# Designing a nanobody against an Xcc1710-like protein

The target was an Xcc1710-like domain-containing protein from Betaproteobacteria.

Target sequence: MKIASQDNPDILKISRVTSICVDVGEAQITQPFFLGVNHPVNSWIAAMEKITVDAIEQLPLEQYELLLLGTGSKYTVLENDCMGFLSNAIPFEVMTTVSACRTFNIVAGEGRKVLLAALIGSENKTQE

Starting nanobody, numbered sequentially rather than by an antibody scheme: QVQLQESGGGLVQAGGSLRLSCAASGTILSTNSVGWYRQAPGKERELVAGIDQFDLITYADSVKGRFTISRDNAKNTVYLQMNSLKPEDTAVYYCAVHQPPGRGGRGFEEYWGQGTQVTVSS

Predicted structure:
Amino acid sequence: MKIASQDNPDILKISRVTSICVDVGEAQITQPFFLGVNHPVNSWIAAMEKITVDAIEQLPLEQYELLLLGTGSKYTVLENDCMGFLSNAIPFEVMTTVSACRTFNIVAGEGRKVLLAALIGSENKTQE
Amino acid sequence: QVQLQESGGGLVQAGGSLRLSCAASGTILSTNSVGWYRQAPGKERELVAGIDQFDLITYADSVKGRFTISRDNAKNTVYLQMNSLKPEDTAVYYCAVHQPPGRGGRGFEEYWGQGTQVTVSS
């Protein structure tokens, strides 16, 4: 059984995740975003169906020790060029956006330098 | 070189209000993500509020409902309105600009002001 460490009470936390939004505190985010420990929430890219190398290059990876990449409501495998880029840049995990948000809250609460970048949006037809 | 200047700090009684300002030359505050941070003695610097170039705003739980971040692009200034101040809000407050990386994923820059002291007495 893991003994919990002291939480950092002022870390921005994800309070709710649905199929169309992510709430960070009281902010309701409906477009792709990124959130890093001690970084404000930031718009990432326009709504899109897949993650590209260009999208990853917009992330402040150098400041973090782990990237959590949320692919939306369903898990999506990254294309090989994205996998290759990330493998040389930063430790990373790819998962659904719900899982990525939950993992972010845990890892950030432990005081680790984690970056979350997540797809979400109003695209009801392509994600479930 | 980017220069950020905070102002508006001071001594205030608990329950009082202060408005902090962060000013810069050019358009750096309107084209990038901006955060207000605070650092109390013996503690790590922490984000309290942020605003990005598209007016996406977030607050730390400890200040939500009491602090309001805003931006005046005509004055190239970002503000932090702090209401219902508590002694635990005592800290040096910094503004910072988070300039995203360029193409190639490199060149992320952070620029910090010198800070302004806020002291909340009971």

Every structure and every change in binding described here came from computation, not from experiment.

## CDR3 and the target surface around Pro60

The first mutant, Pro101Asn, was predicted to bind worse than the starting nanobody. In CDR3, Pro101 had rested against the target's Gln58, Leu59 and Pro60, whereas asparagine only grazed target Glu62. A flexible polar side chain was probably a poor substitute for a compact ring that both supplied nonpolar surface and restrained the loop.

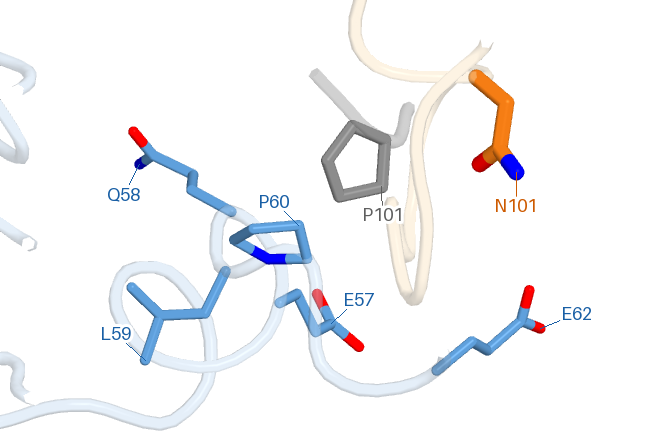
Pro101Asn beside target residues Glu57 to Pro60 and Glu62, with the old side chain in gray, the new one in orange and the target's residues in blue. Throughout, dashed lines are the polar contacts of just the one model drawn; a bond that most other predictions lack is treated as absent in the text.

With Phe54Leu + Thr58Asp + Pro101Arg, computed binding went down sharply. The original residues had touched the target at Ser43, Val41 and Gln58 to Pro60, respectively, but the mutant could not be placed reliably on the target. Putting charges against largely nonpolar surfaces may have been costly, although no single mutation could be blamed.

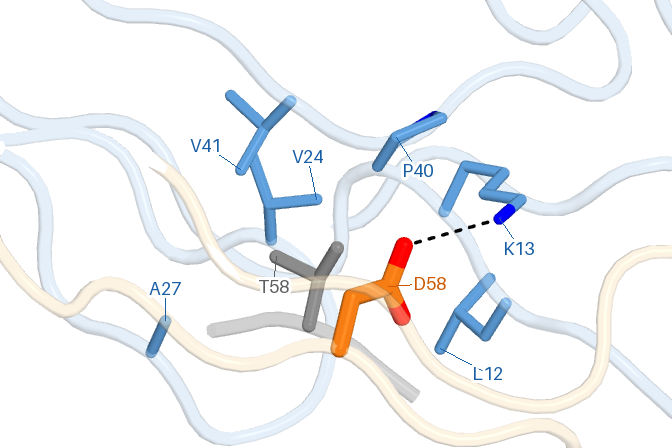
Thr58Asp with target residues Leu12, Val24, Ala27, Pro40 and Val41.

Pro101Ile was also computed to be unfavorable. Isoleucine kept no lasting contact with the target. Nearby, binder Gly105 gained backbone hydrogen bonds to target Glu57 and Leu61, and binder Phe108 exchanged target Gln63 for Phe34. Since polar and hydrophobic replacements both fell short, proline's shape or its hold on the backbone seemed to matter. The starting nanobody remained the parent sequence.

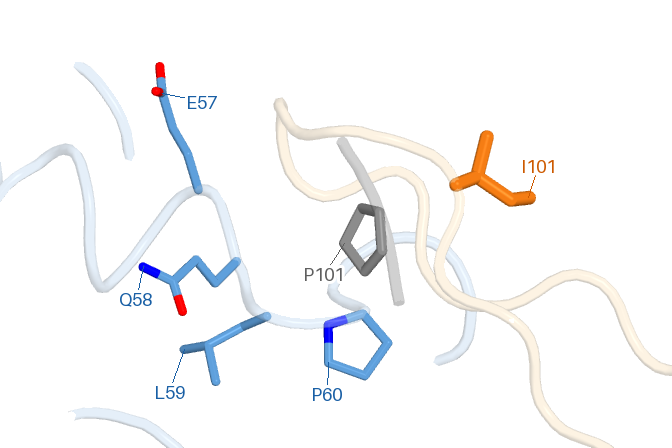
Pro101Ile alongside target residues Glu57, Gln58, Leu59 and Pro60.

Phe108Trp, further along CDR3, was predicted to stabilize the complex. Phenylalanine had lain against the target's Pro60 and Gln63. Tryptophan kept Pro60, reached Phe34 and His39, and formed a hydrogen bond to the backbone of Gln58. Its indole offered a broader ring and an NH donor, which plausibly suited a nonpolar patch edged by backbone oxygen. Binder Pro101 lost its contacts with target Gln58 to Pro60, so those were evidently dispensable in this setting. Trp108 became part of the parent sequence.

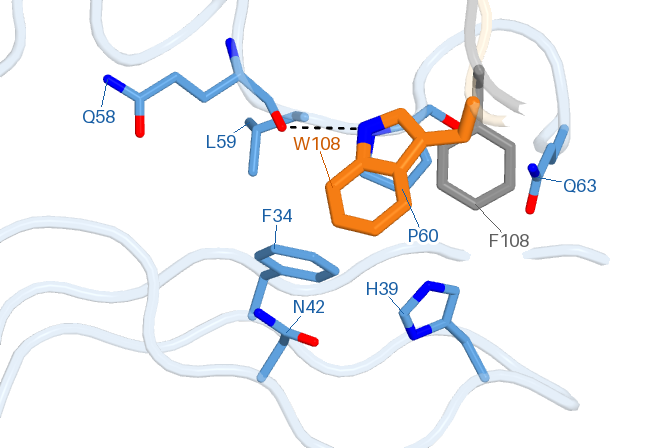
Phe108Trp among target residues Phe34, His39, Gln58, Leu59, Pro60 and Gln63.

## CDR3 and the target's His39 and Pro40

His98Glu was predicted to bind much worse than the parent sequence. The binder's histidine had leaned on both His39 and Pro40 of the target. Glutamate still touched His39 and hydrogen-bonded to it, but no longer reached Pro40. Smaller gains and losses appeared elsewhere, including a hydrogen bond from binder Glu110 to target Gln63. The likely lesson was that a new hydrogen bond could not pay for removing a ring and partly burying a charge.

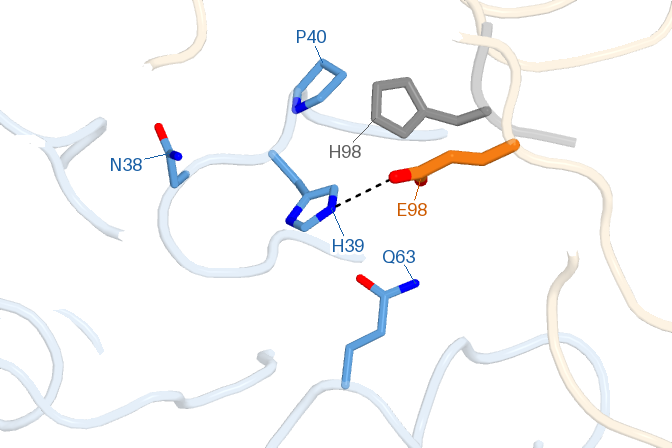
His98Glu with target residues Asn38, His39, Pro40 and Gln63.

## CDR2 and the target surface around Val41

Computed binding fell steeply with Leu56Phe. In CDR2, Leu56 had fitted against the target's Ile29, Val41 and Asn42. Phenylalanine retained Ile29 and Val41 and added Ala27, but let go of Asn42, while binder Leu47 gained a backbone hydrogen bond to target Asn38. These modest changes did not fully explain so large a drop. A flat ring may have matched the site less well than a branched aliphatic side chain.

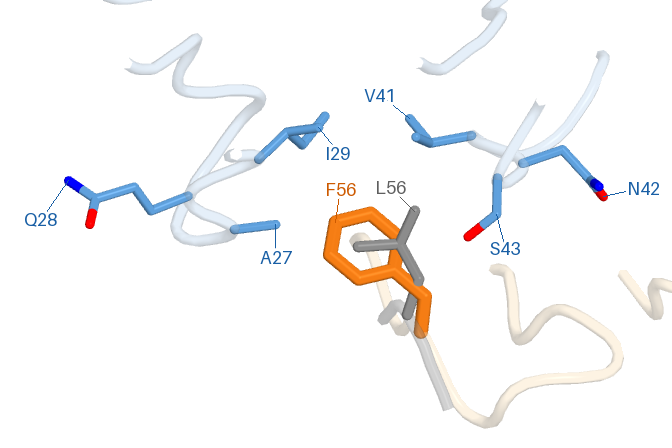
Leu56Phe near target residues Ala27, Ile29, Val41, Asn42 and Ser43.

For Thr58Ser, computed binding went up. The binder's threonine had been in contact with target Val24 and Val41, whereas serine only brushed Leu12 and Val41. The contacts gave no clear reason for the gain, though removing a methyl group while keeping the hydroxyl might have eased a tight fit. Ser58 joined Trp108 in the parent sequence.

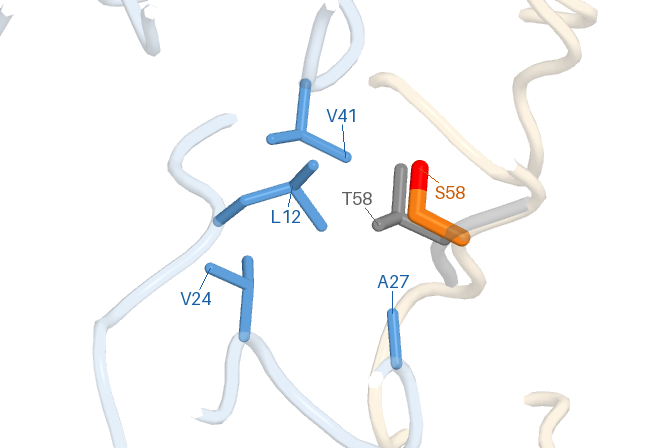
Thr58Ser facing target residues Leu12, Val24, Ala27 and Val41.

Asp52Tyr was computed to be strongly unfavorable. This CDR2 aspartate had sat against target Asn42 and made hydrogen bonds to both the backbone and the side chain of Ser43. With tyrosine, the nanobody adopted a different pose, in which the new residue met target Ile3, Ile11 and Pro40 and hydrogen-bonded to the Ile3 backbone. The bulky phenol presumably could not reproduce the short carboxylate's bonds, which may have been anchoring the original pose.

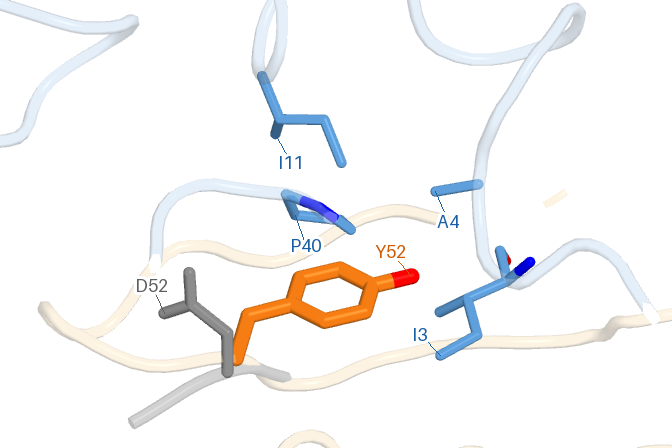
Asp52Tyr with target residues Ile3, Ala4, Ile11 and Pro40, the old binder laid onto the new pose.

Leu56His was predicted to destabilize the complex severely. Of leucine's partners on the target, histidine kept only Ile29, losing Val41 and Asn42. Like phenylalanine, it put a flat ring in place of a branched chain, and its polarity probably made it a poor neighbor for isoleucine and valine.

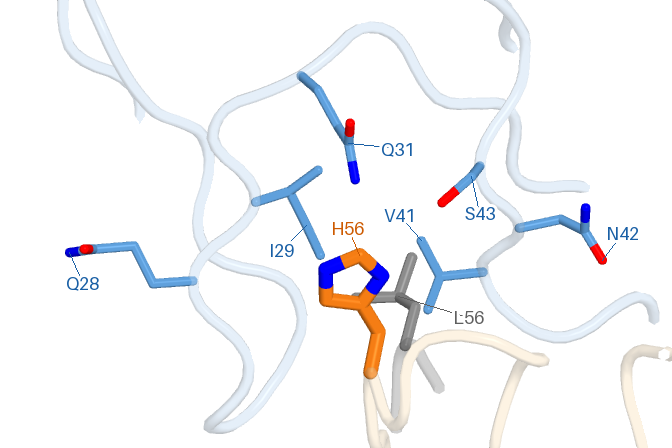
Leu56His beside target residues Ile29, Gln31, Val41, Asn42 and Ser43.

Leu56Pro likewise brought a large drop in computed binding. Where leucine had bridged target Ile29, Val41 and Asn42, no dependable arrangement of the complex emerged. Proline has less reach and no backbone NH, so it may have both vacated the site and distorted CDR2. Taken together, the replacements suggested that this position needed leucine's shape as well as its hydrophobicity.

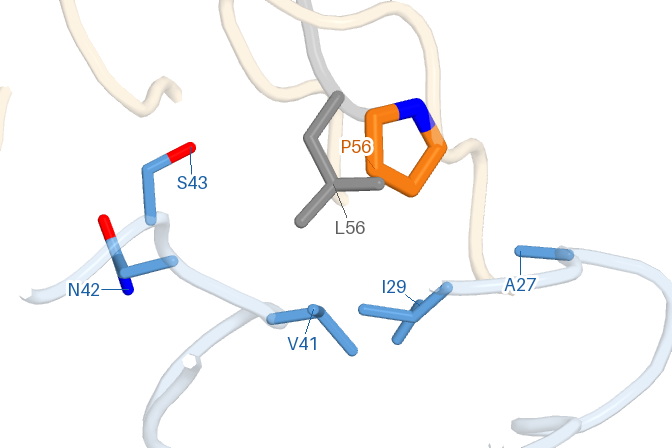
Leu56Pro with target residues Ala27, Ile29, Val41, Asn42 and Ser43.

## CDR1 and CDR2 along the target's Pro40 loop

Gly35Trp, in CDR1, was predicted to bind far worse. Glycine had made only light contact with the target's Pro40, and the mutant yielded no trustworthy model of the complex. The space above this glycine was probably needed by the target loop, leaving no room for an indole.

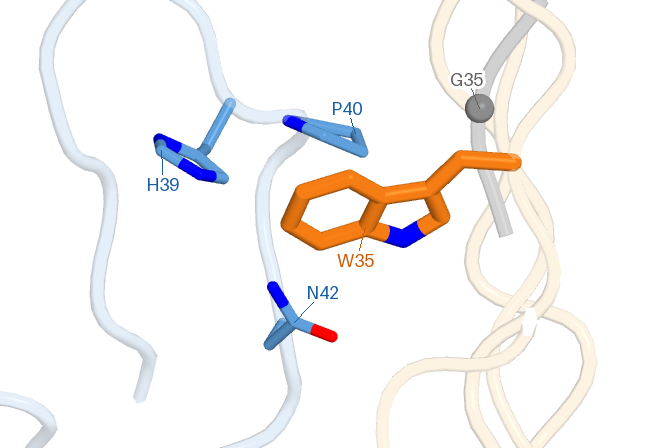
Gly35Trp next to target residues His39, Pro40 and Asn42.

Computed binding also went down markedly with Asp52Ala. The hydrogen bonds to target Ser43 and the contact with Asn42 disappeared, leaving alanine just within reach of Val41. The pose shifted, bringing binder Ser33 against target Pro40 and parting binder Lys64 from target Glu26. Because a small replacement fared badly just as a large one had, the loss of aspartate's hydrogen bonds was a better common explanation than crowding.

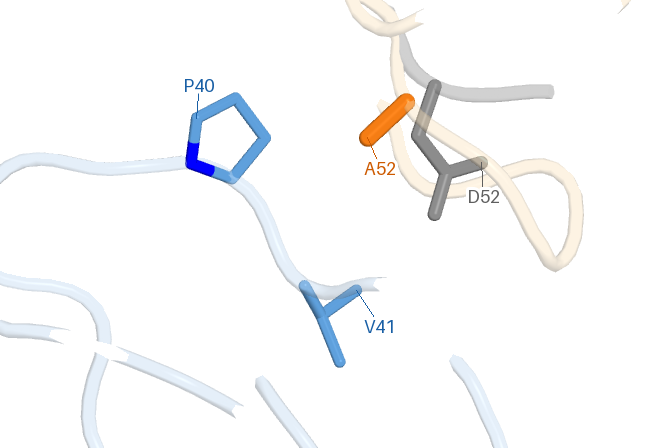
Asp52Ala with target residues Pro40 and Val41, the old binder laid onto the new pose.

Gly35Ile was computed to be highly unfavorable. Unlike glycine, isoleucine pressed directly against target His39 and Pro40, but binder His98 lost its contacts with those same residues. New hydrogen bonds from binder Arg45 and Leu47 to target Asn38, and from binder Ser58 to the target's Val41 backbone, did not compensate. As with tryptophan, added bulk seemed to intrude on space that was already in use.

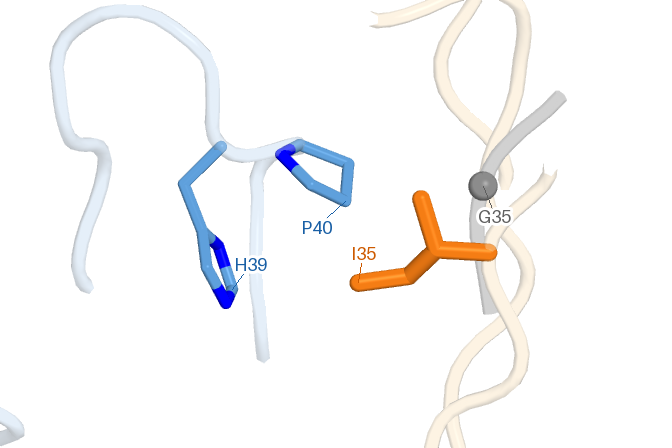
Gly35Ile against target residues His39 and Pro40.

## The edges of the interface

The mutant Ile28Thr + Phe54Gln + Glu110Ser was predicted to bind better. Position 28 in CDR1 had no persistent target contact before or after. Gln54 in CDR2 lay against target Ser43, as phenylalanine had, and Ser110 in CDR3 skimmed target Gln63, as glutamate had. Framework Tyr37 gained a contact with target Asn38.

Glutamine may have suited a polar serine better, and removing a negative charge may have helped against an acidic target, but the contacts did not settle the matter and none of the mutations was tested alone. All three passed into the parent sequence.

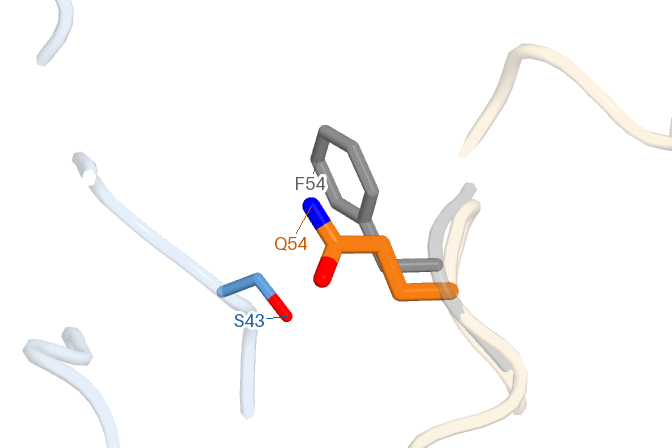
Phe54Gln beside the target's Ser43.

## CDR2 opposite the target's Pro40 and Leu12

Gly50Ser was predicted to destabilize the complex. Serine made fuller contact with target Pro40 than glycine had, and binder Trp108 gained interactions with target His39 and Gln63. However, binder Tyr37 lost both its hydrogen bond and its packing with target Asn38, and binder Ser58 lost its packing with Val41. Even a small side chain here may have nudged the target loop out of place, so Gly50 stayed.

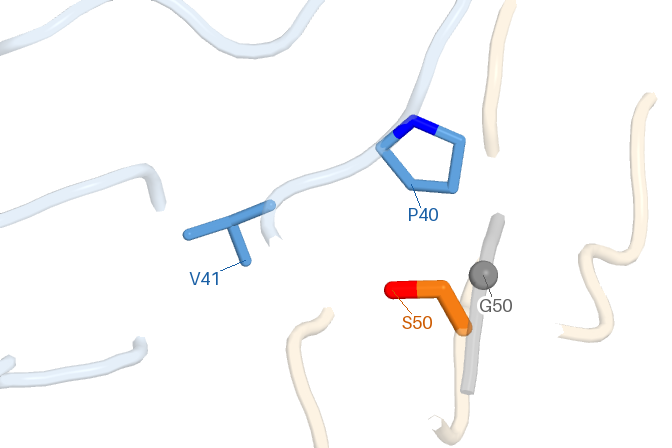
Gly50Ser near target residues Pro40 and Val41.

Tyr59Ser left computed binding essentially unchanged. Both side chains lay at the margin of contact with target Leu12, while neighboring binder Ser58 traded its packing on target Val41 for a hydrogen bond to that residue's backbone. The aromatic ring apparently contributed little to the interface, and the parent sequence kept Tyr59.

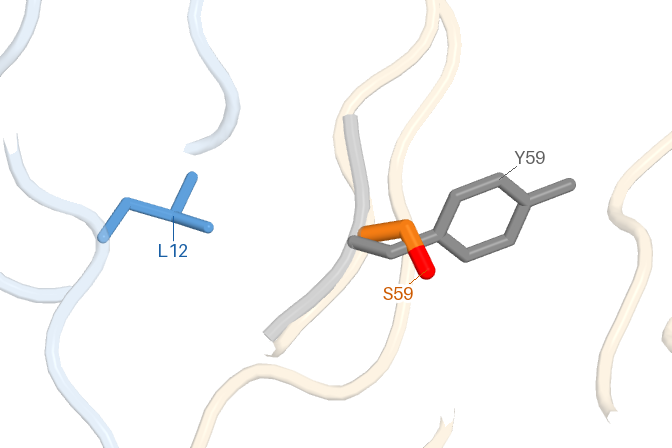
Tyr59Ser with the target's Leu12.

## What this target wants from a binder

The best design carried Ile28Thr + Phe54Gln + Thr58Ser + Phe108Trp + Glu110Ser. It was predicted to bind far better than the starting nanobody, and its interface was modelled with confidence.

Final sequence: QVQLQESGGGLVQAGGSLRLSCAASGTTLSTNSVGWYRQAPGKERELVAGIDQQDLISYADSVKGRFTISRDNAKNTVYLQMNSLKPEDTAVYYCAVHQPPGRGGRGWESYWGQGTQVTVSS

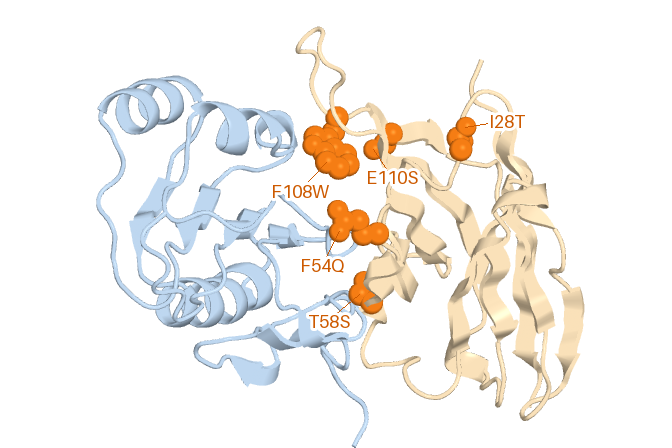
The final complex, with the target in pale blue, the binder in pale orange and the side chains that differ from the start as orange spheres.

The predictions favored a binder that cradled the target's loop from Asn38 to Ser43. That meant a short hydrogen-bond acceptor, Asp52, at target Ser43, a branched aliphatic Leu56 against target Ile29, Val41 and Asn42, and the ring of His98 over target His39 and Pro40. Beside the loop, they favored the broad, hydrogen-bonding Trp108 at target Phe34, Pro60 and the Gln58 backbone, along with a small Ser58 near target Val41.

Binder Ser33 and Gln53 hydrogen-bonded to target Asn42, while framework Tyr37, Glu46, Leu47, Ser62 and Lys64 extended the interface across target Asn38, Asp10, Leu12 and Glu26. These positions were never varied, so their preferences remained unknown. Neutral polar residues at binder positions 28, 54 and 110 were favored as a group, and position 59 tolerated a much smaller side chain.

The predictions argued against adding side chains at binder Gly35 or Gly50, placing rings at 56, putting a negative charge at 98 or removing the carboxylate at 52. They also favored keeping Pro101, at least before Trp108 was introduced. Throughout, preserving the fit around the target's Pro40 appeared to count for more than collecting extra contacts.